# Side-chain substitutions in a minibinder against PilT

The chosen site on the twitching motility protein PilT, from an unclassified member of the Euryarchaeota, poses a problem of mixed chemistry. Its helices expose phenylalanine and isoleucine side chains among acidic and basic ones, next to a loop with accessible backbone groups. A binder has to cover the nonpolar surface while accommodating the polar groups around it.

Target sequence: MIVILDSNALIMVFQFRINLESELNRILGSYEIVVPSTIKKELKTLKDKHAKIALSFSERYRTISANGNPDDSIIELAEKEKGVVVTNDRILKKRLREKNIPVVYLRGKNHLEIEGRV

Starting design, a helical minibinder of 64 residues: QRIRRLIRRLLRLLQRVPLGNQYRYAFEYLKRNPNDPDAEEVIEILAEMVEEELKRKKKRKKKQ

Predicted starting complex, target first:
């Protein structure tokens, strides 16, 4: 099962000290974390102070080539691979849920929850 | 040289808190890529996060 990371999902790791893999292990069974190339490009341009360390951390995960708008590229990849998306963007979450794509998100600034069936 | 001393100092700070693997992976990337033009900024962010975690632990001990 593919787990797709948004930019804000990578940033939250350092912003809120989230242990991403520990939380995903608790929520999911067997999975592989991937990062679209569009998200890496977005991180390079963001002015958030955590963006550079988030980009560095993302190098541990497999990059999947993608094009176009970052949000659209996440939806397209999730549909193609029947994946799960990690995002804290309310607009993107709504779009994903309208397509019955499961979404992992931050709650209480200290843990992850899932909405939707995997 | 200066970056490598900062990395060693950061390693000692990381040993003082039970941080998740993601911080250690970012640290290991910096060790393997000491010439990264943004290395000092990344080190500073990690150091701040560790120091803030240490402060949180001290405050909790004080209240208990």
């Amino acid at each position: 099962m593919i787990v797709i990371l948004d930019s804000n999902a990578l940033i939250m790791v350092f912003q809120f000290r989230i242990n991403l893999e520990s939380e995903l292990n608790r929520i999911l069974g067997s999975y592989e974390i991937v990062v679209p190339s569009t998200i890496k490009k977005e991180l390079k341009t963001l002015k958030d102070k955590h963006a550079k360390i988030a980009l560095s951390f993302s190098e541990r995960y497999r990059t999947i080539s993608a094009n176009g708008n970052p949000d659209d590229s996440i939806i397209e990849l999730a549909e193609k691979e029947k994946g799960v998306v990690v995002t804290n963007d309310r607009i993107l979450k709504k779009r994903l849920r309208e397509k019955n794509i499961p979404v992992v998100y931050l709650r209480g600034k200290n843990h992850l929850e899932i909405e939707g069936r995997v | 040289q200066r970056i490598r001393r900062l990395i060693r100092r950061l390693l000692r700070l990381l040993q003082r808190v039970p941080l998740g693997n993601q911080y250690r992976y970012a640290f290991e990337y910096l060790k393997r890529n000491p010439n990264d033009p943004d290395a000092e900024e990344v080190i500073e962010i990690l150091a701040e996060m560790v120091e803030e975690e240490l402060k949180r632990k001290k405050k909790r001990k004080k209240k208990q």

All structures and binding changes described here come from computational prediction, not from the lab. Each mutant is made from the best design so far and compared with it, and every substitution is in the binder.

## Q22E/Y29R

On the binder's second helix, Gln22 hydrogen-bonds to the backbone of target Ile18 and touches Val13, Asn19 and Phe57, while Tyr29 lies against target Ser56 and Glu59. The pair of substitutions is predicted to diminish binding. No reliable pose emerges, so the effects of the two new charges cannot be separated.

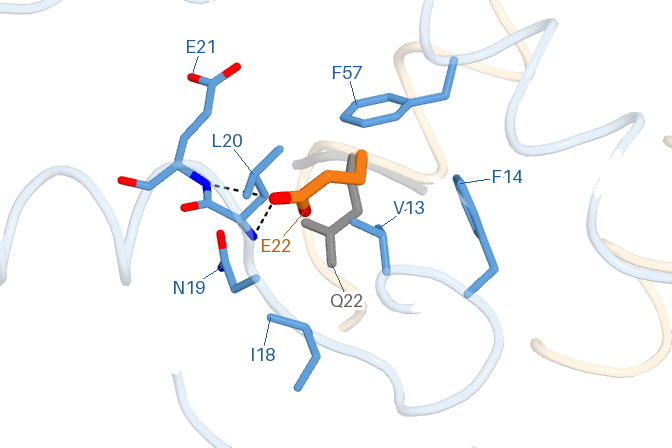
Q22E near target Ile18, Asn19 and Phe57, with the old side chain in gray, the new one in orange and target residues in blue. In every panel, a dashed line is a polar contact in that particular model; the text follows the consensus of the predictions, so the two can differ.

## Y23H/V42I

Binder Tyr23 rests on target Phe14, and Val42, on the third helix, meets target Lys52 and Ile53. The result is a large predicted loss. The mutant cannot be placed with confidence, although histidine may cover Phe14 less well or isoleucine may crowd its neighbors.

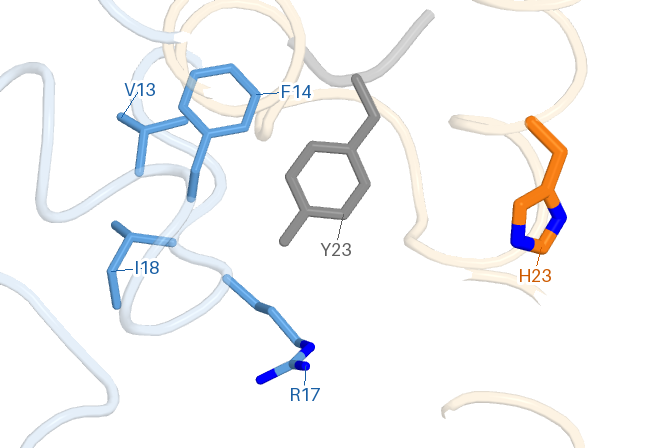
Y23H near target Phe14 and Arg17, with the mutant overlaid on the earlier design's pose.

## Y29H/I45L

Binder Tyr29 contacts target Ser56 and Glu59, and Ile45 contacts target Ile53. This mutant is predicted to boost binding and becomes the best design so far. His29 keeps both partners, while Leu45 only grazes target Lys49, His50 and Ile53. Binder Gln22 also reaches target Phe14, and Tyr25 gains a hydrogen bond to target Glu21. The smaller ring may let the helix settle differently, but neither substitution can be credited alone.

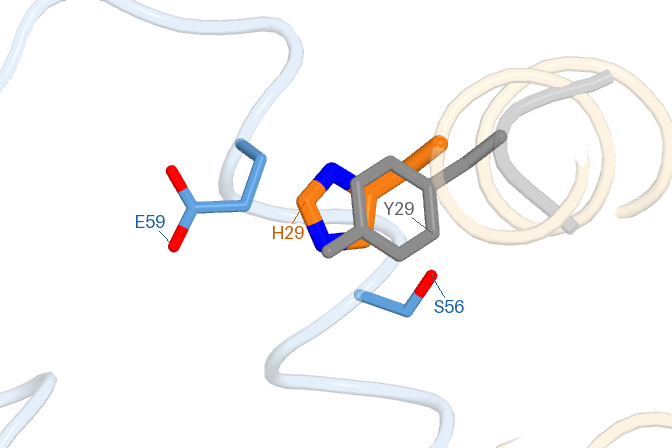
Y29H beside target Ser56 and Glu59.

## V42S/M49R

On the third helix, Val42 touches target Lys52 and Ile53, and Met49 touches target Phe14 and His50. The change is predicted to be damaging. Ser42 barely reaches valine's partners, and Arg49 only brushes target Phe14, Phe16 and Arg17. Both substitutions probably give up nonpolar packing, and the second brings positive charge near Arg17.

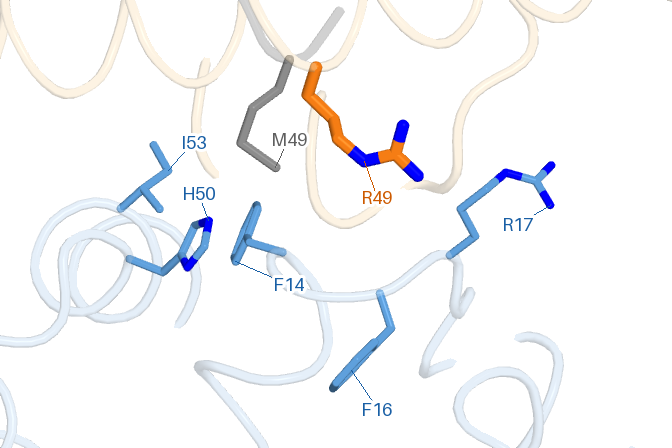
M49R among target Phe14, Phe16, Arg17 and His50.

## E41K/L46F

Binder Glu41 forms a salt bridge with target Lys52, and Leu46 sits against target Ile53. Together the substitutions are predicted to diminish binding sharply. No dependable pose is found. Repulsion between the lysines and crowding by the new ring are both plausible causes.

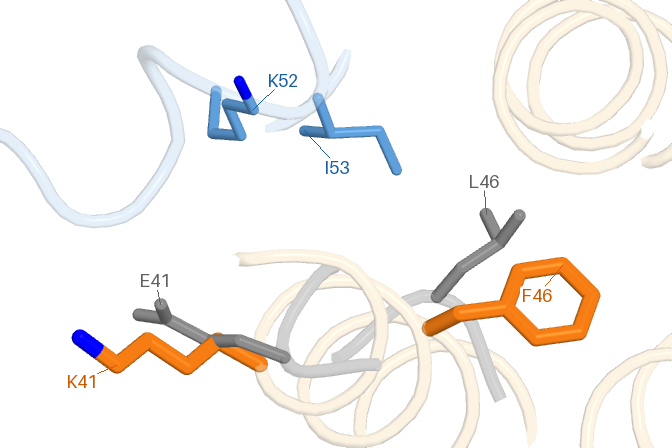
E41K and L46F near target Lys52 and Ile53.

## A26V/L30A

On the second helix, Ala26 faces target Phe14, Ile53 and Phe57, and Leu30 touches target Ser56. The outcome is a predicted gain, and both substitutions are carried forward. Val26 keeps alanine's partners, whereas Ala30 makes no steady contact. Binder Gln22 adds a hydrogen bond to the target Leu20 backbone and touches Asn19, but leaves Val13 and Phe14. Binder Tyr25 trades its bond to target Glu21 for one to the Glu59 backbone. Valine may fill the nonpolar patch better, or trimming Leu30 may allow a closer approach.

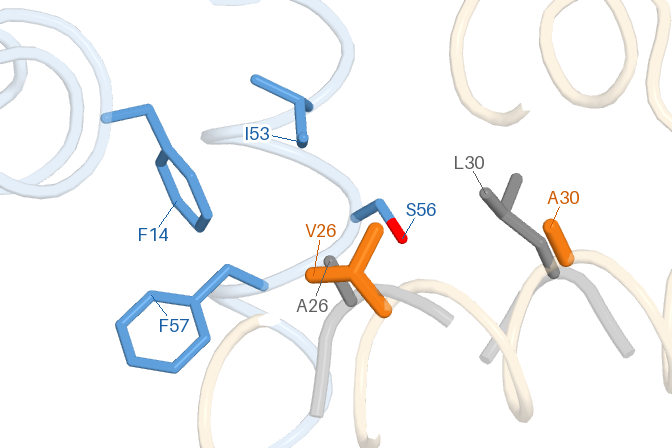
A26V and L30A near target Phe14, Ile53, Ser56 and Phe57.

## V26F/V42F

Binder Val26 contacts target Phe14, Ile53 and Phe57, and Val42 also bears on Ile53. This pair is predicted to be highly damaging. The model settles on no convincing pose, possibly because two added rings are too bulky for the space around Ile53.

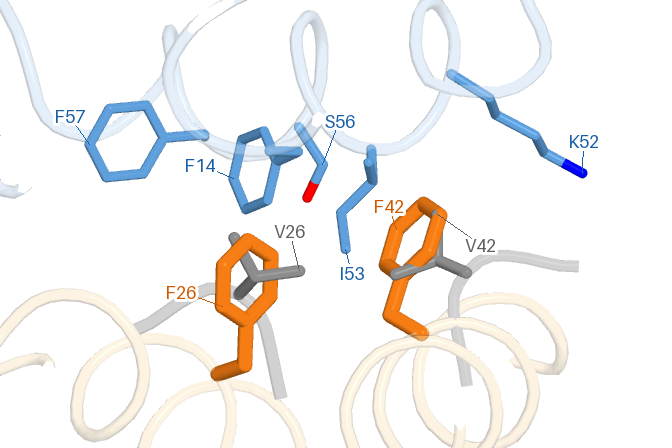
V26F and V42F around target Phe14, Lys52, Ile53 and Phe57.

## V26I/D38Y

Binder Val26 occupies the nonpolar patch, while Asp38, on the third helix, forms a salt bridge with target Lys52. A large loss of binding is predicted, and the pose is uncertain. Tyrosine cannot supply aspartate's charge, and isoleucine may overfill the patch.

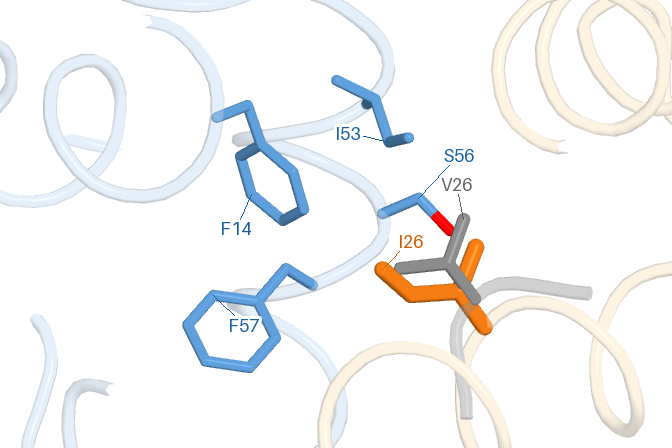
V26I facing target Phe14, Ile53 and Phe57.

## Y23E/V26I

Binder Tyr23 and Val26 both touch target Phe14, with Val26 also meeting Ile53 and Phe57. The mutant is predicted to diminish binding greatly. Glu23 hardly touches Phe14, a poor partner for a carboxylate. Ile26 retains valine's contacts, but binder Tyr25 stops packing against target Phe57 and Glu59, and His29 loses a hydrogen bond to target Ser56. The extra carbon may push the helix outward, although V26I is not tested alone.

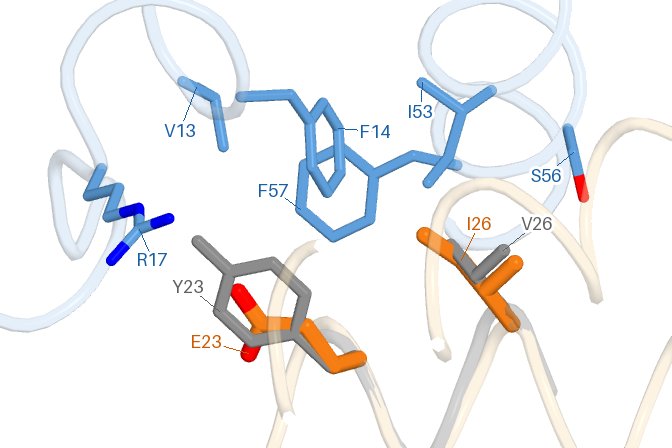
Y23E and V26I near target Phe14, Ile53 and Phe57.

## N21P/Q22E

Binder Asn21 has no steady target contact, whereas Gln22 hydrogen-bonds to the backbone of target Ile18 and Leu20. The predicted loss is large. Pro21 just brushes target Asn19, and Glu22 keeps the Leu20 bond but not the Ile18 bond. That missing bond may be responsible, as may proline's constraint on the backbone.

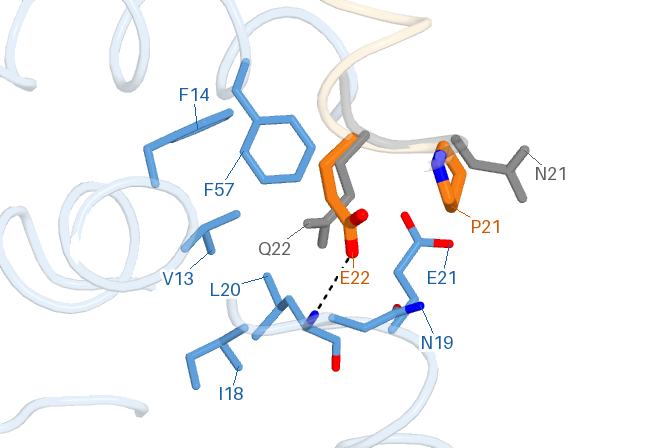
N21P and Q22E near target Ile18, Asn19, Leu20 and Glu21.

## Y23L/L45K

Binder Tyr23 covers target Phe14, and Leu45 lies on target Ile53. The substitutions are predicted to be tolerated, with binding about unchanged, and are not adopted. Leu23 still contacts Phe14. Lys45 packs against target His50 and Ile53 despite the like charge of nearby Lys49. Aliphatic carbons apparently suffice at both positions, unless opposing effects cancel.

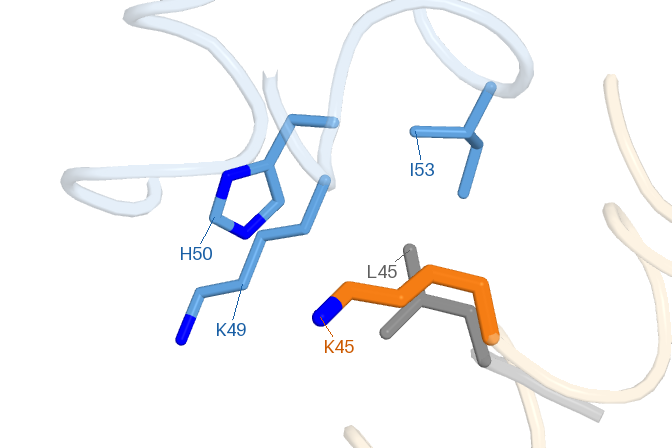
L45K beside target Lys49, His50 and Ile53.

## Q22E

Binder Gln22 bridges the backbone of target Ile18 and Leu20 and touches Asn19 and Phe57. This single substitution is predicted to be severely damaging. Glu22 hydrogen-bonds to the backbone of target Leu20 and Glu21 but releases Ile18, and binder His29 loses its bond to target Ser56 and its contact with Glu59. The likely reason is that an amide can both donate and accept hydrogen bonds, whereas a carboxylate only accepts them and here brings negative charge near Glu21.

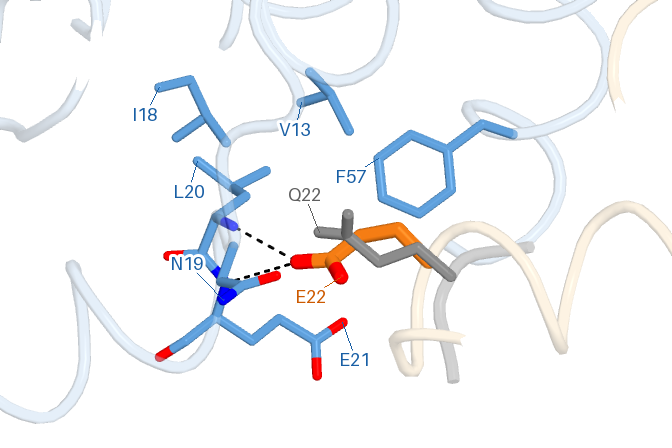
Q22E beside target Ile18, Leu20, Glu21 and Phe57.

## Q22L/L45K

Binder Gln22 holds the target loop through Ile18 and Leu20, and Leu45 contacts target Ile53. Binding is predicted to diminish steeply. Leu22 touches only target Phe57, and Lys45 sits near target Lys49 without its earlier packing. Binder Leu19 picks up target Arg17 and Asn19, but Tyr25 leaves Phe57. Because L45K appears in a tolerated mutant, the likelier cause is the leucine side chain's inability to hydrogen-bond.

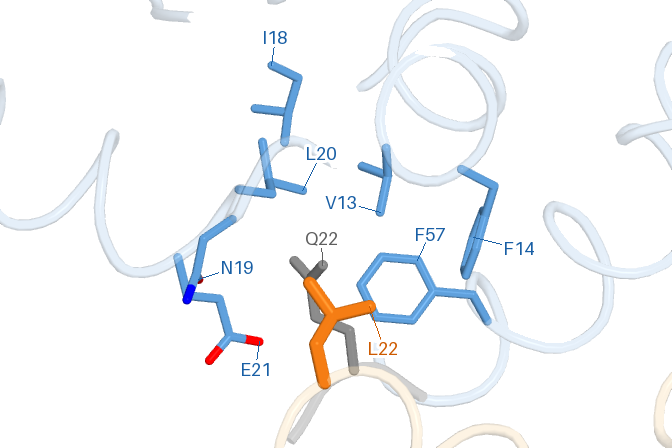
Q22L near target Ile18, Leu20 and Phe57.

## Y25F

Binder Tyr25, on the second helix, lies against target Phe57, Glu59 and Arg60 and hydrogen-bonds to the backbone of the latter two. Removing its hydroxyl is predicted to be advantageous, and the mutant becomes the best design so far. Phe25 keeps all three packing partners, and binder His29 now packs against target Ser56. The ring appears to be what matters, and the hydroxyl's bonds may not repay the cost of removing it from water.

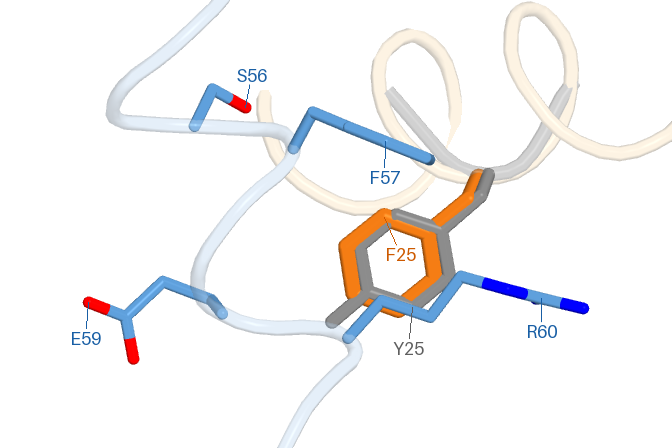
Y25F against target Phe57, Glu59 and Arg60.

## G20R/A30M

Neither Gly20, in a binder loop, nor Ala30, on the second helix, makes steady contact with the target. Enlarging both gives a large predicted loss. No reliable pose is available to explain it, although methionine restores bulk at a position trimmed earlier.

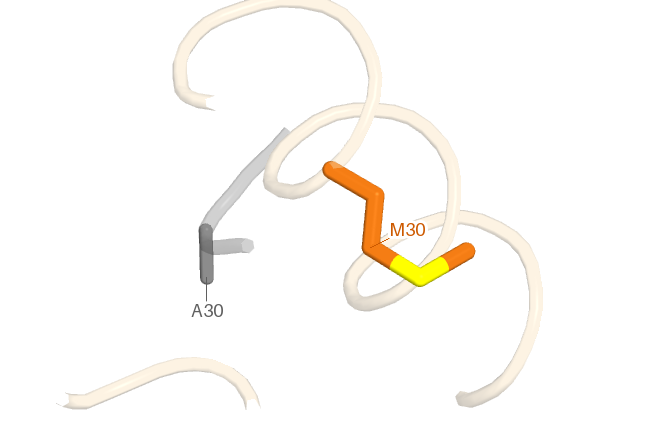
A30M, with the mutant overlaid on the earlier design's pose and no target residue close enough to draw.

## Q22E

With Phe25 in place, binder Gln22 still bonds to the backbone of target Ile18 and Leu20. The substitution is predicted to diminish binding drastically. Glu22 retains only the Leu20 bond, while binder His29 and Val42 stop packing against target Ser56 and Lys52, respectively. A new salt bridge from binder Glu53 to target Arg17 apparently cannot make up for the missing donor.

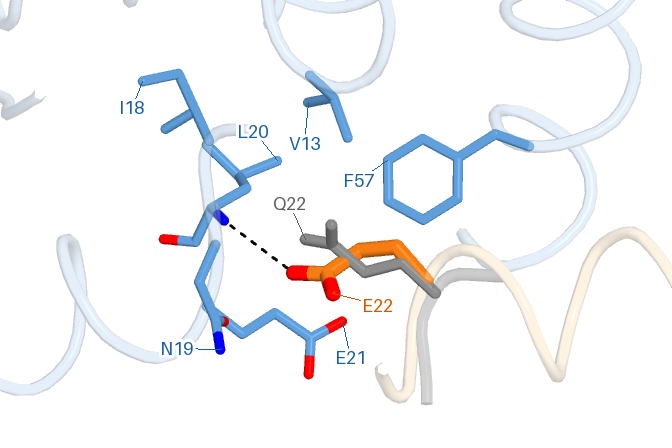
Q22E near target Val13, Ile18, Leu20 and Phe57.

## G20R/Q22E

Binder Gly20 has no steady partner, and Gln22 bonds to the backbone of target Ile18 and Leu20. The result is a predicted loss, though smaller than for Q22E alone. Arg20 packs against target Arg17 and hydrogen-bonds to its backbone, which may partly compensate. Glu22 again lacks the Ile18 bond, and binder His29 no longer packs against target Ser56.

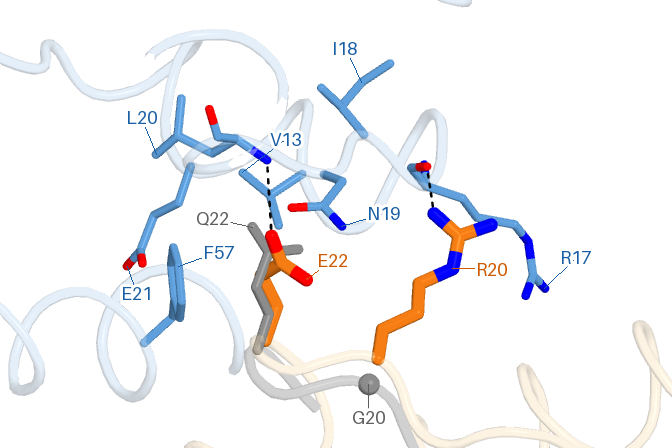
G20R and Q22E along target Arg17, Ile18, Asn19 and Leu20.

## V42I/L45E

Binder Val42 meets target Lys52 and Ile53, and Leu45 meets target His50 and Ile53. The combination is predicted to be damaging. Ile42 keeps valine's partners, and Glu45 hydrogen-bonds to His50 while touching Ile53. However, binder Glu48 loses its salt bridge to target Lys49, and Met49 leaves target Arg17. Added bulk or a partly buried charge may shift the third helix.

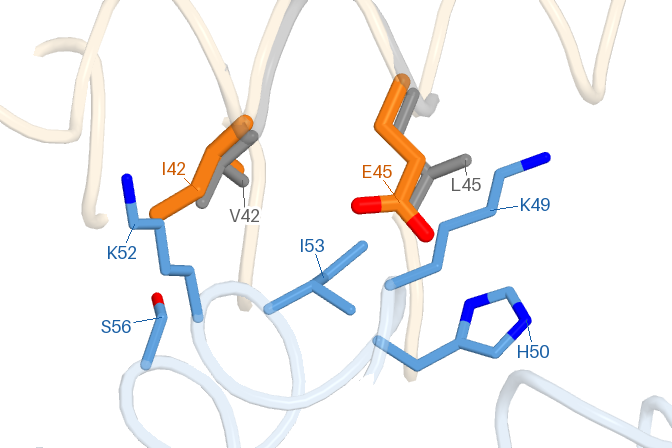
V42I and L45E near target Lys49, His50, Lys52 and Ile53.

## Q22K/L45M

Binder Gln22 bonds to the backbone of target Ile18 and Leu20, and Leu45 touches target His50 and Ile53. A large predicted loss follows. Lys22 bonds to the backbone of target Val13 and Ile18 but not Leu20, as expected of a side chain that only donates. Met45 keeps leucine's partners and adds target Lys49. Binder Glu53 gains a salt bridge to target Arg17, but Val26, His29 and Glu48 lose contacts. The other results at position 22 make lysine the likelier cause.

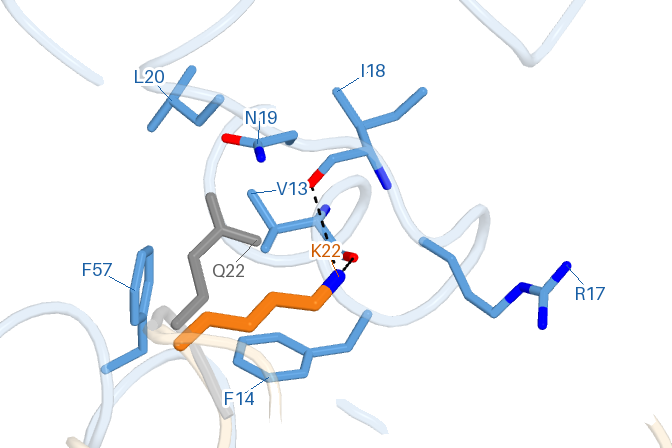
Q22K near target Val13, Phe14, Ile18 and Leu20.

## The final design

The best design overall carries Y25F/A26V/Y29H/L30A/I45L. It is predicted to bind far better than the starting design, and its interface is modelled with confidence.

Final sequence: QRIRRLIRRLLRLLQRVPLGNQYRFVFEHAKRNPNDPDAEEVIELLAEMVEEELKRKKKRKKKQ

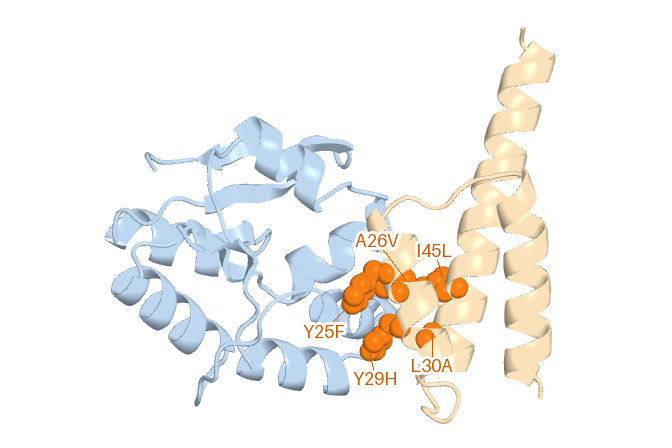
The whole complex, with the target in pale blue, the binder in pale orange and side chains that differ from the start as orange spheres.

## What the target wants from a binder

The predictions favor glutamine at binder position 22, where a neutral amide bonds to the backbone of both Ile18 and Leu20 on the target. Every mutant with glutamate, leucine or lysine there is predicted to lose binding. Nearby, they favor phenylalanine over tyrosine at position 25, against target Phe57, Glu59 and Arg60.

The remaining preferences rest on paired substitutions and are less certain. Target Phe14, Ile53 and Phe57 appear to suit closely fitted nonpolar side chains: valine at binder positions 26 and 42, leucine at 46, methionine at 49, and tyrosine or leucine at 23. Position 45 favors leucine but can tolerate lysine. Near target Ser56, the favored design has histidine at 29 and alanine at 30.

At the rim, binder Asp38 and Glu41 pair with target Lys52, Glu48 with Lys49, and Glu52 with Arg17, although the last two pairings are untested. The predictions argue against removing the acids that face Lys52, enlarging either valine, or placing charged or small polar side chains against Phe14 and the center of the nonpolar patch.